Nanobody replacements against a plasmid stabilization system protein

The target was a plasmid stabilization system protein: MDRYTVNTPQTIFDQIKSIKNYIQDVLLSPDAALKTSQLLLEGIKSLQTFPERGFDADEKVGRQISKQYKTFGIVIANRKYLLFYNINTEDKIVNVTHLLPVKSDYAKLFL

The starting nanobody, numbered sequentially like the target, was: DVQLVESGGGLVHPGGSLRLSCAASGRTSSIAIMGWFRQAPGKDREFVAAISWRGGSAYYADSVQGRFTISRDNDKNSVYLQMNSLKPEDTAVYYCAADRYGSAPDDADEYEYWGRGTQVTVSS

In silico complex, binder last:
Amino acid sequence: MDRYTVNTPQTIFDQIKSIKNYIQDVLLSPDAALKTSQLLLEGIKSLQTFPERGFDADEKVGRQISKQYKTFGIVIANRKYLLFYNINTEDKIVNVTHLLPVKSDYAKLFL
Amino acid sequence: DVQLVESGGGLVHPGGSLRLSCAASGRTSSIAIMGWFRQAPGKDREFVAAISWRGGSAYYADSVQGRFTISRDNDKNSVYLQMNSLKPEDTAVYYCAADRYGSAPDDADEYEYWGRGTQVTVSS
Repeated sequence: MDRYTVNTPQTIFDQIKSIKNYIQDVLLSPDAALKTSQLLLEGIKSLQTFPERGFDADEKVGRQISKQYKTFGIVIANRKYLLFYNINTEDKIVNVTHLLPVKSDYAKLFL
Repeated sequence: DVQLVESGGGLVHPGGSLRLSCAASGRTSSIAIMGWFRQAPGKDREFVAAISWRGGSAYYADSVQGRFTISRDNDKNSVYLQMNSLKPEDTAVYYCAADRYGSAPDDADEYEYWGRGTQVTVSS
């Protein structure tokens, strides 16, 4: 089984830090903050293998996310977050595009 | 809301072959992956193989790589496990499973839907 390179934009890492800080500082739950950030990073890294396992993100959000690429999604971090990405199978690259809370109105982001 | 029904189990001699089938019904459009797990007496469920619902890409446990082939028929909402070169250690109840989230294809705890199982016995 070939391993993929997972390209993750800095904005995704910034989001993870923001999520960690919110749980730690607003919800006053530092152990949960650390665990959640670890699970998010592990979820991204998991796309190195079998990234085709993801669901159809366009079906999930109810509209086409990208005109150029097929968007896949997985649920990570104890089923609290959606991770959207596309796959370049020729070059063995996964491009992470979105990290979204499962309990959010994420369909509005793609209007 | 997804129902899975396995078939094709049986008794076979070592070196033989069997083909398992899993028919999915209900709200199958939401499935991301389907997989096969097996459970021998006194052991935990063990991952065998998984297949992506949309693209048909396969992922195998090391113990079955090269001997087993998972495949999908999109029109029949069915998944198959072709088992060749069977060994006594392949004896188990084989379960079909499905998941909507794609979280961990080889982790039984991450699968939402399960069939009732079909017995495979490999006996010399």

All structures and binding outcomes here were computed predictions, not measurements.

Design 1 made P105Y+D107R in the binder's CDR3. P105 had rested against target F50 and R53, while D107 had no lasting contact. The pair appeared beneficial to predicted binding and became the baseline. Y105 kept both partners and reached target T49, and binder I33 picked up target F50. R107 stayed clear, so the broader ring was the likelier contributor, though neither replacement was tested alone.

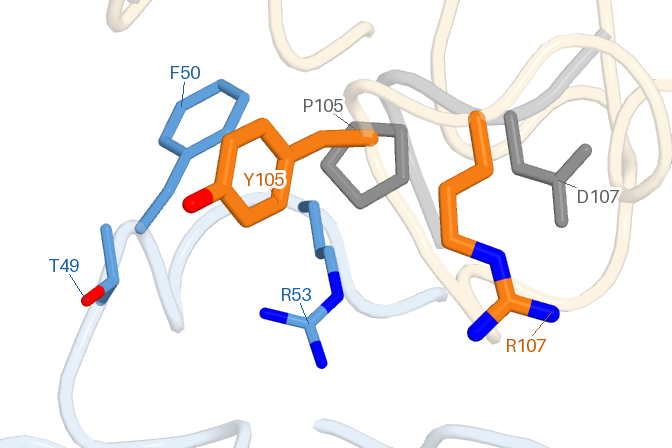
P105Y+D107R, with old side chains gray, new ones orange, and target T49, F50 and R53 blue. The close-ups each come from a single predicted structure, whose polar contacts are dashed; the description keeps to bonds found in a majority of the models.

Design 2 was S103D+Y105L, replacing that tyrosine and a serine hydrogen-bonded to the backbone of target V75. The modelled complex appeared far less stable than the baseline. D103 traded the hydrogen bond for a salt bridge with target R79, and L105 held only target F50. The new charge pair apparently could not cover those losses.

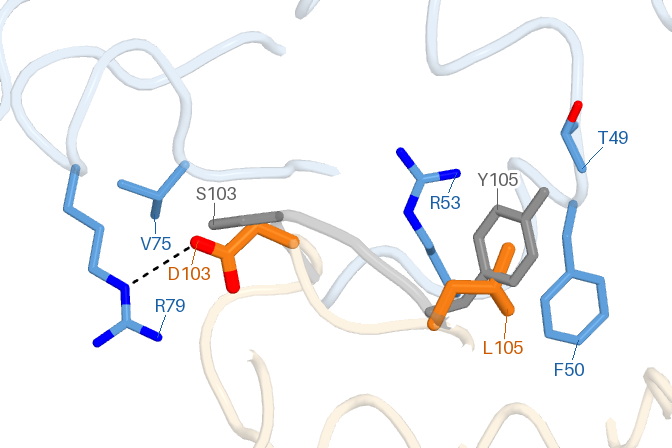
S103D+Y105L beside target T49, F50, R53, V75 and R79.

Design 3 was A58T+Y105D. A58 in CDR2 had only grazed target F50, against which Y105 also lay. Predicted binding was sharply reduced. The binder could not be placed reliably, leaving no contacts to read, but a short, charged aspartate was plausibly a poor neighbor for phenylalanine.

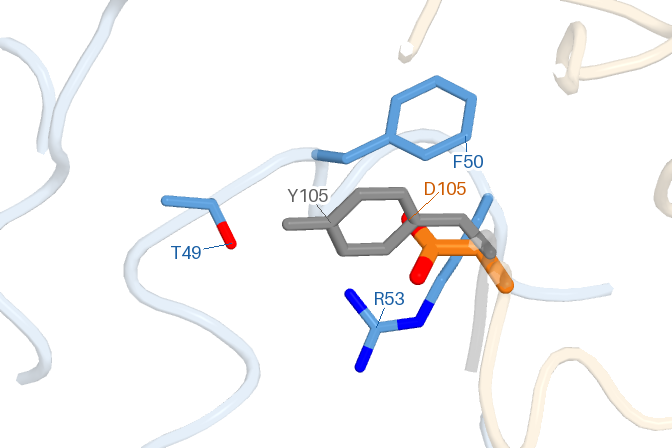
Y105D with target T49, F50 and R53.

Design 4 was A50V+R100K+G102P. A50 and R100 had brushed target F50 and F55 respectively, and the G102 backbone had hydrogen-bonded to target R53. Computed affinity turned out higher, and all three replacements joined the baseline. V50 now packed against target F50, while K100 remained marginal. P102 lay against target R53 and F55 and took over binder Y101's backbone hydrogen bond to target V75. Y101 instead engaged target F55, K60 and R79. Valine may have filled a gap and proline may have stiffened CDR3, but their shares could not be separated.

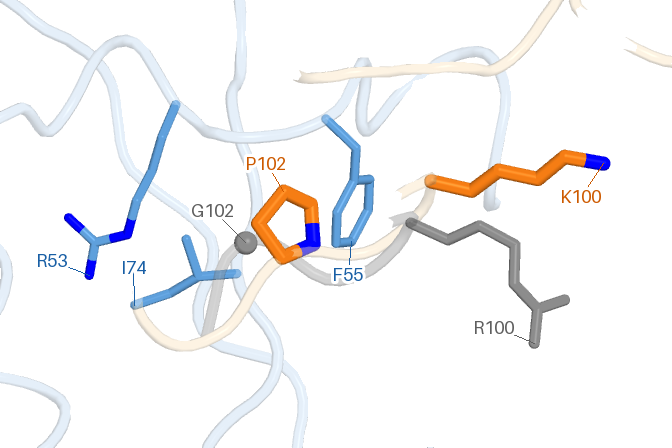
G102P+R100K near target R53, F55 and I74.

Design 5 was S52W+Y105P. S52 in CDR2 had sat against target F50 and E52, and Y105 by now hydrogen-bonded to target T49. According to the model, the pair likely diminished binding greatly. No dependable pose emerged. Tryptophan may have been too bulky for the serine's place, though the tyrosine was lost too.

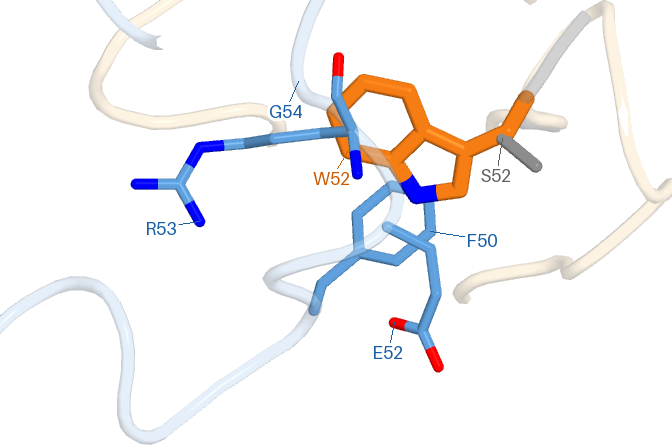
S52W laid onto the earlier design's pose, with target F50, E52 and R53.

Design 6 was R54D+S57L+S103Q. In CDR2, R54 had formed a salt bridge with target D56, close to target K70, and S57 had touched target E52. S103 had hydrogen-bonded to target R53 and V75. The set appeared highly detrimental to predicted binding. The arrangement was uncertain, but an acid facing target D56 could have been repelled, and either larger side chain could have crowded the interface.

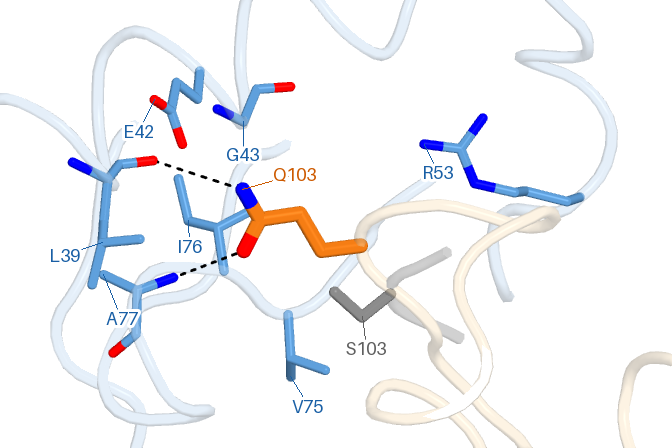
S103Q among target R53, V75, I76 and A77.

Design 7 was V50A+S52R+Y105D, changing three residues that all touched target F50. The computed complex appeared much less stable than the baseline. It had no trustworthy geometry, perhaps because the packing around that ring was disturbed in three places at once.

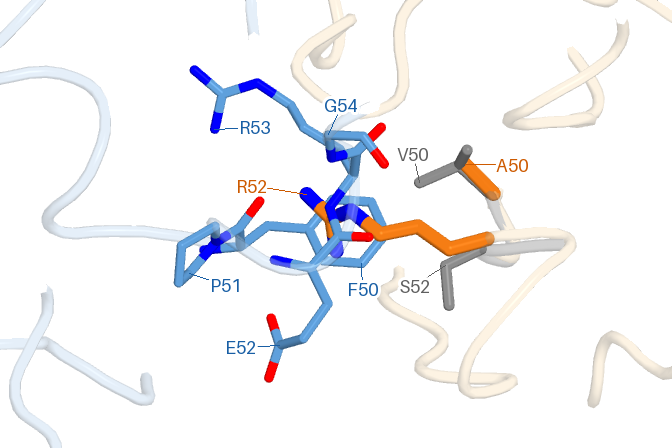
V50A+S52R laid onto the earlier design's pose, with target F50, E52 and R53.

Design 8 was R54S+Y105D+E110V. R54 and E110 had made salt bridges with target D56 and R79 respectively, and Y105 had covered target F50 and R53. Predicted binding fell steeply. S54 hydrogen-bonded to target K70, but D105 and V110 found no steady partners, and binder S103 lost its bond to target V75. One new hydrogen bond probably could not replace three anchors.

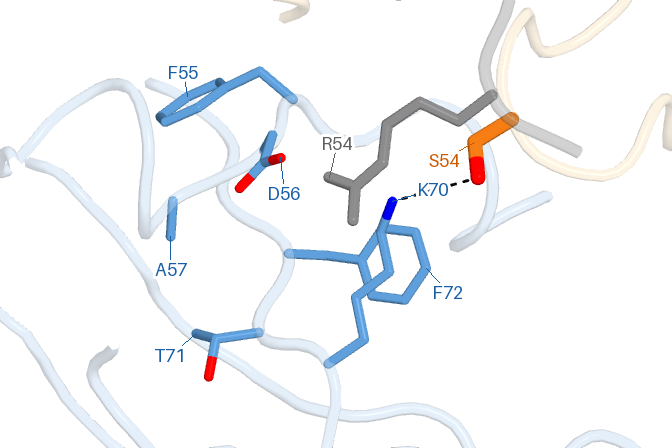
R54S near target F55, D56 and K70.

Design 9 was V50L+R54G+S57G, at CDR2 positions that had met target F50, D56 and E52 respectively. Modelled affinity turned out far lower. Without a reliable pose the cause stayed open, although the arginine's charge was gone and two extra glycines may have loosened the loop.

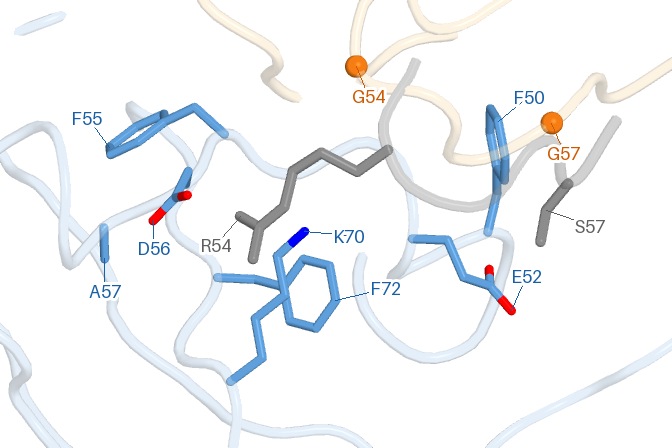
R54G+S57G with target F50, E52, D56 and K70.

Design 10 was K100R+P102G+Y105P, restoring three starting residues. K100 had skimmed target F55, P102 had packed against target R53 and F55, and Y105 had spanned target T49, F50 and R53. By the model's account, this likely weakened binding a great deal. G102 and binder Y101 returned to their original contacts, and P105 touched target F50 and R53 without bonding to T49. This suggested that the CDR3 replacements together supplied much of the earlier gain.

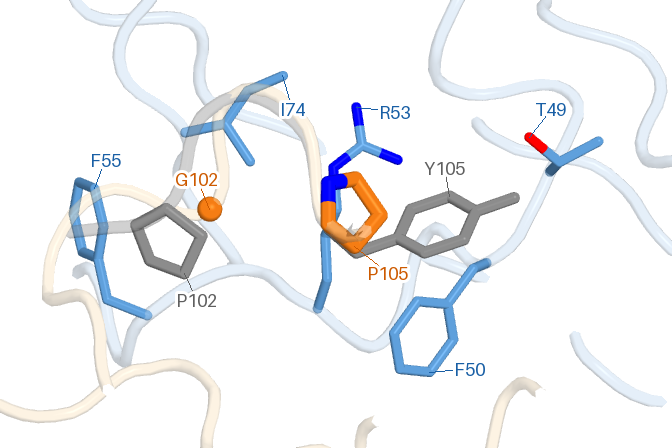
P102G+Y105P beside target T49, F50, R53 and F55.

Design 11 was A32S+K100E+Y105D. A32 in CDR1 had leaned on target F55, which K100 only grazed, and Y105 had covered target F50 and R53. The combination appeared detrimental to predicted binding. S32 kept its contact, while D105 scarcely reached the target. Binder E100, D106 and R54 formed salt bridges with target K60, R53 and E59 respectively, but R54 left target D56. Surface salt bridges compete with water, which may be why they failed to compensate.

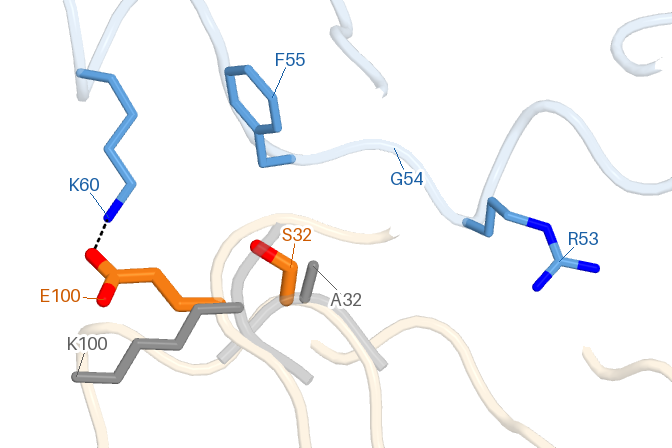
A32S+K100E with target R53, F55 and K60.

Design 12 was S29T+Y105W. S29 in CDR1 had brushed target E59, and Y105 had hydrogen-bonded to target T49. The predicted complex appeared about as stable as the baseline, which was kept. T29 made no lasting contact, W105 packed against target T49, F50 and R53, and binder S57 gained a hydrogen bond to target E52. A broad aromatic face thus seemed to matter more than the tyrosine hydroxyl.

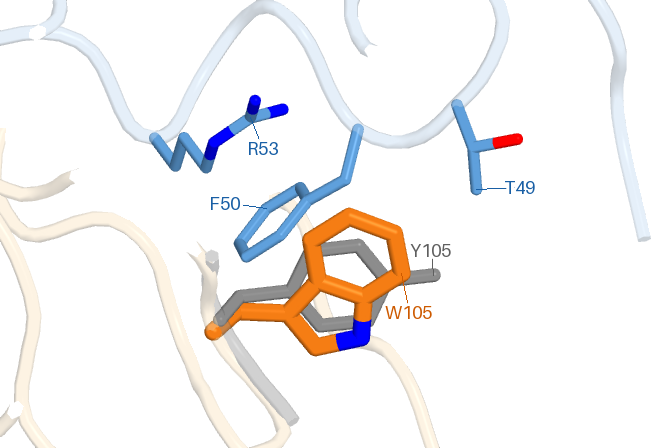
Y105W beside target T49, F50 and R53.

Design 13 was S30A+S52D. S30 had just reached target E59, whereas S52 had nestled against target F50 and E52. Expected binding was greatly reduced. No convincing pose remained. A negative charge beside target E52 was the likelier cause, given how peripheral S30 had been.

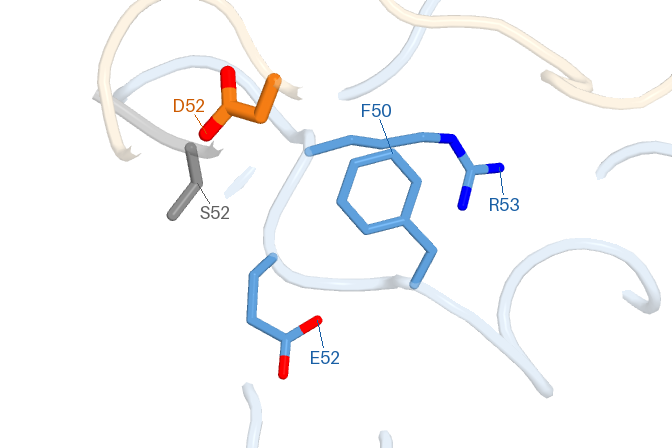
S52D with target F50, E52 and R53.

Design 14 was I51W+R54D. I51 had lightly touched target F50, and R54 had paired with target D56. Predicted affinity turned out much lower. The binder shifted, leaving D54 against target F55 and W51 without a steady partner, while binder A32 and I33 lost target F55 and R53 respectively. Charge reversal, added bulk or both could have displaced it.

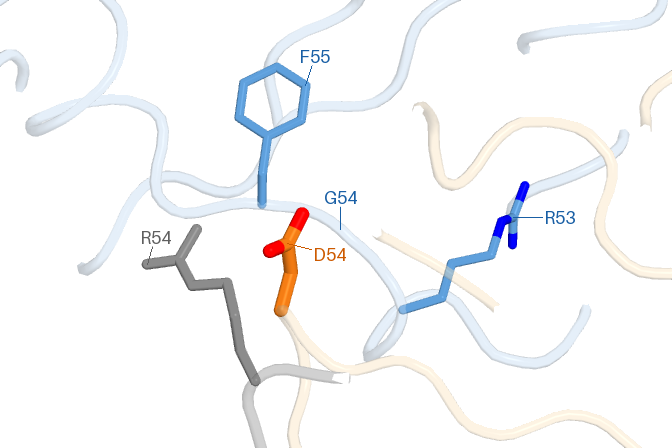
R54D with the old binder laid onto the new pose, near target R53, G54 and F55.

Design 15 was S57A+K100N. S57 had rested on target E52, and K100 had skimmed target F55. The model indicated that the pair likely had little effect on binding, so the baseline stood. A57 and N100 made the same contacts, suggesting that neither the hydroxyl nor the positive charge was needed.

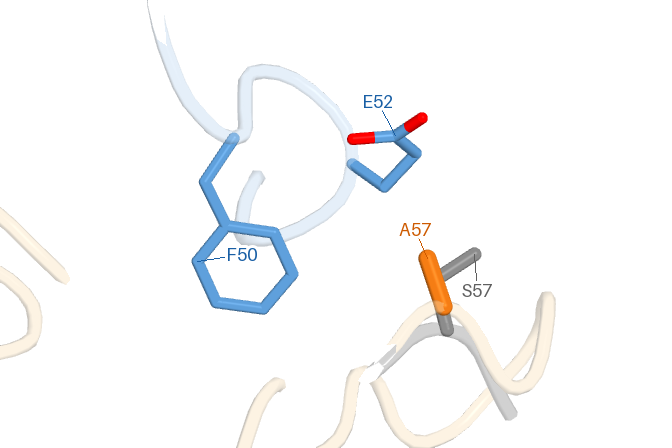
S57A beside target F50 and E52.

Design 16 was R54S+Y105D, replacing the partner of target D56 and the ring over target F50 and R53. The pair appeared detrimental to computed binding. S54 again bonded to target K70, and binder D106 paired with target R53, but D105 made little contact and binder S103 lost both hydrogen bonds. The drop was smaller than in design 8, which differed only by E110V, implying that the E110 salt bridge to target R79 helped.

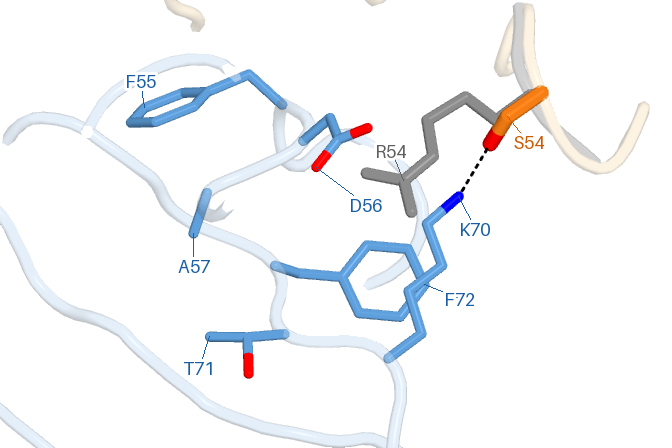
R54S with target D56, K70 and F72.

Design 17 was R54G+K100R+P102K. R54 had paired with target D56, K100 had grazed target F55, and P102 had fitted against target R53 and F55. The modelled complex appeared far less stable than the baseline. Its pose was too uncertain to interpret, though losing both a salt bridge and proline's rigidity was a plausible explanation.

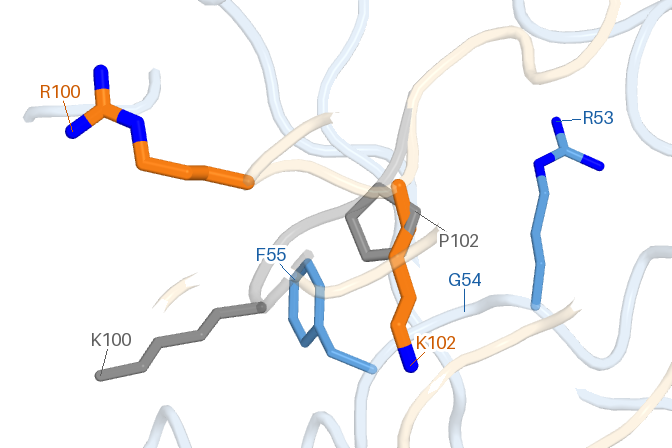
K100R+P102K near target R53, G54 and F55.

The best overall was design 4, carrying A50V+R100K+G102P+P105Y+D107R. It had a confidently modelled interface and was predicted to bind far better than the start. Its sequence was: DVQLVESGGGLVHPGGSLRLSCAASGRTSSIAIMGWFRQAPGKDREFVAVISWRGGSAYYADSVQGRFTISRDNDKNSVYLQMNSLKPEDTAVYYCAADKYPSAYDRADEYEYWGRGTQVTVSS

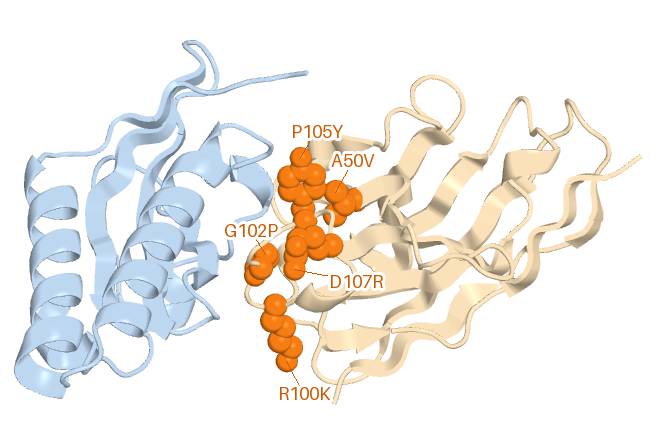
The final complex, with the target pale blue, the binder pale orange and side chains that differ from the start as orange spheres.

The predictions favored a binder that covered target F50, R53 and F55, with tyrosine or tryptophan at binder position 105, valine at 50, and proline at 102 beside Y101. Valine and proline were supported only as part of a group. Around that packing, they favored binder R54 facing target D56, binder E110 facing target R79, and small serines at 52 and 103. Binder positions 29, 57 and 100 tolerated modest replacements.

They disfavored aspartate, leucine or proline at 105, bulk or charge at 52 and 103, and loss of R54, P102 or E110, although nearly all of that evidence came from combined replacements. New salt bridges did not restore predicted binding once the aromatic ring at 105 was gone.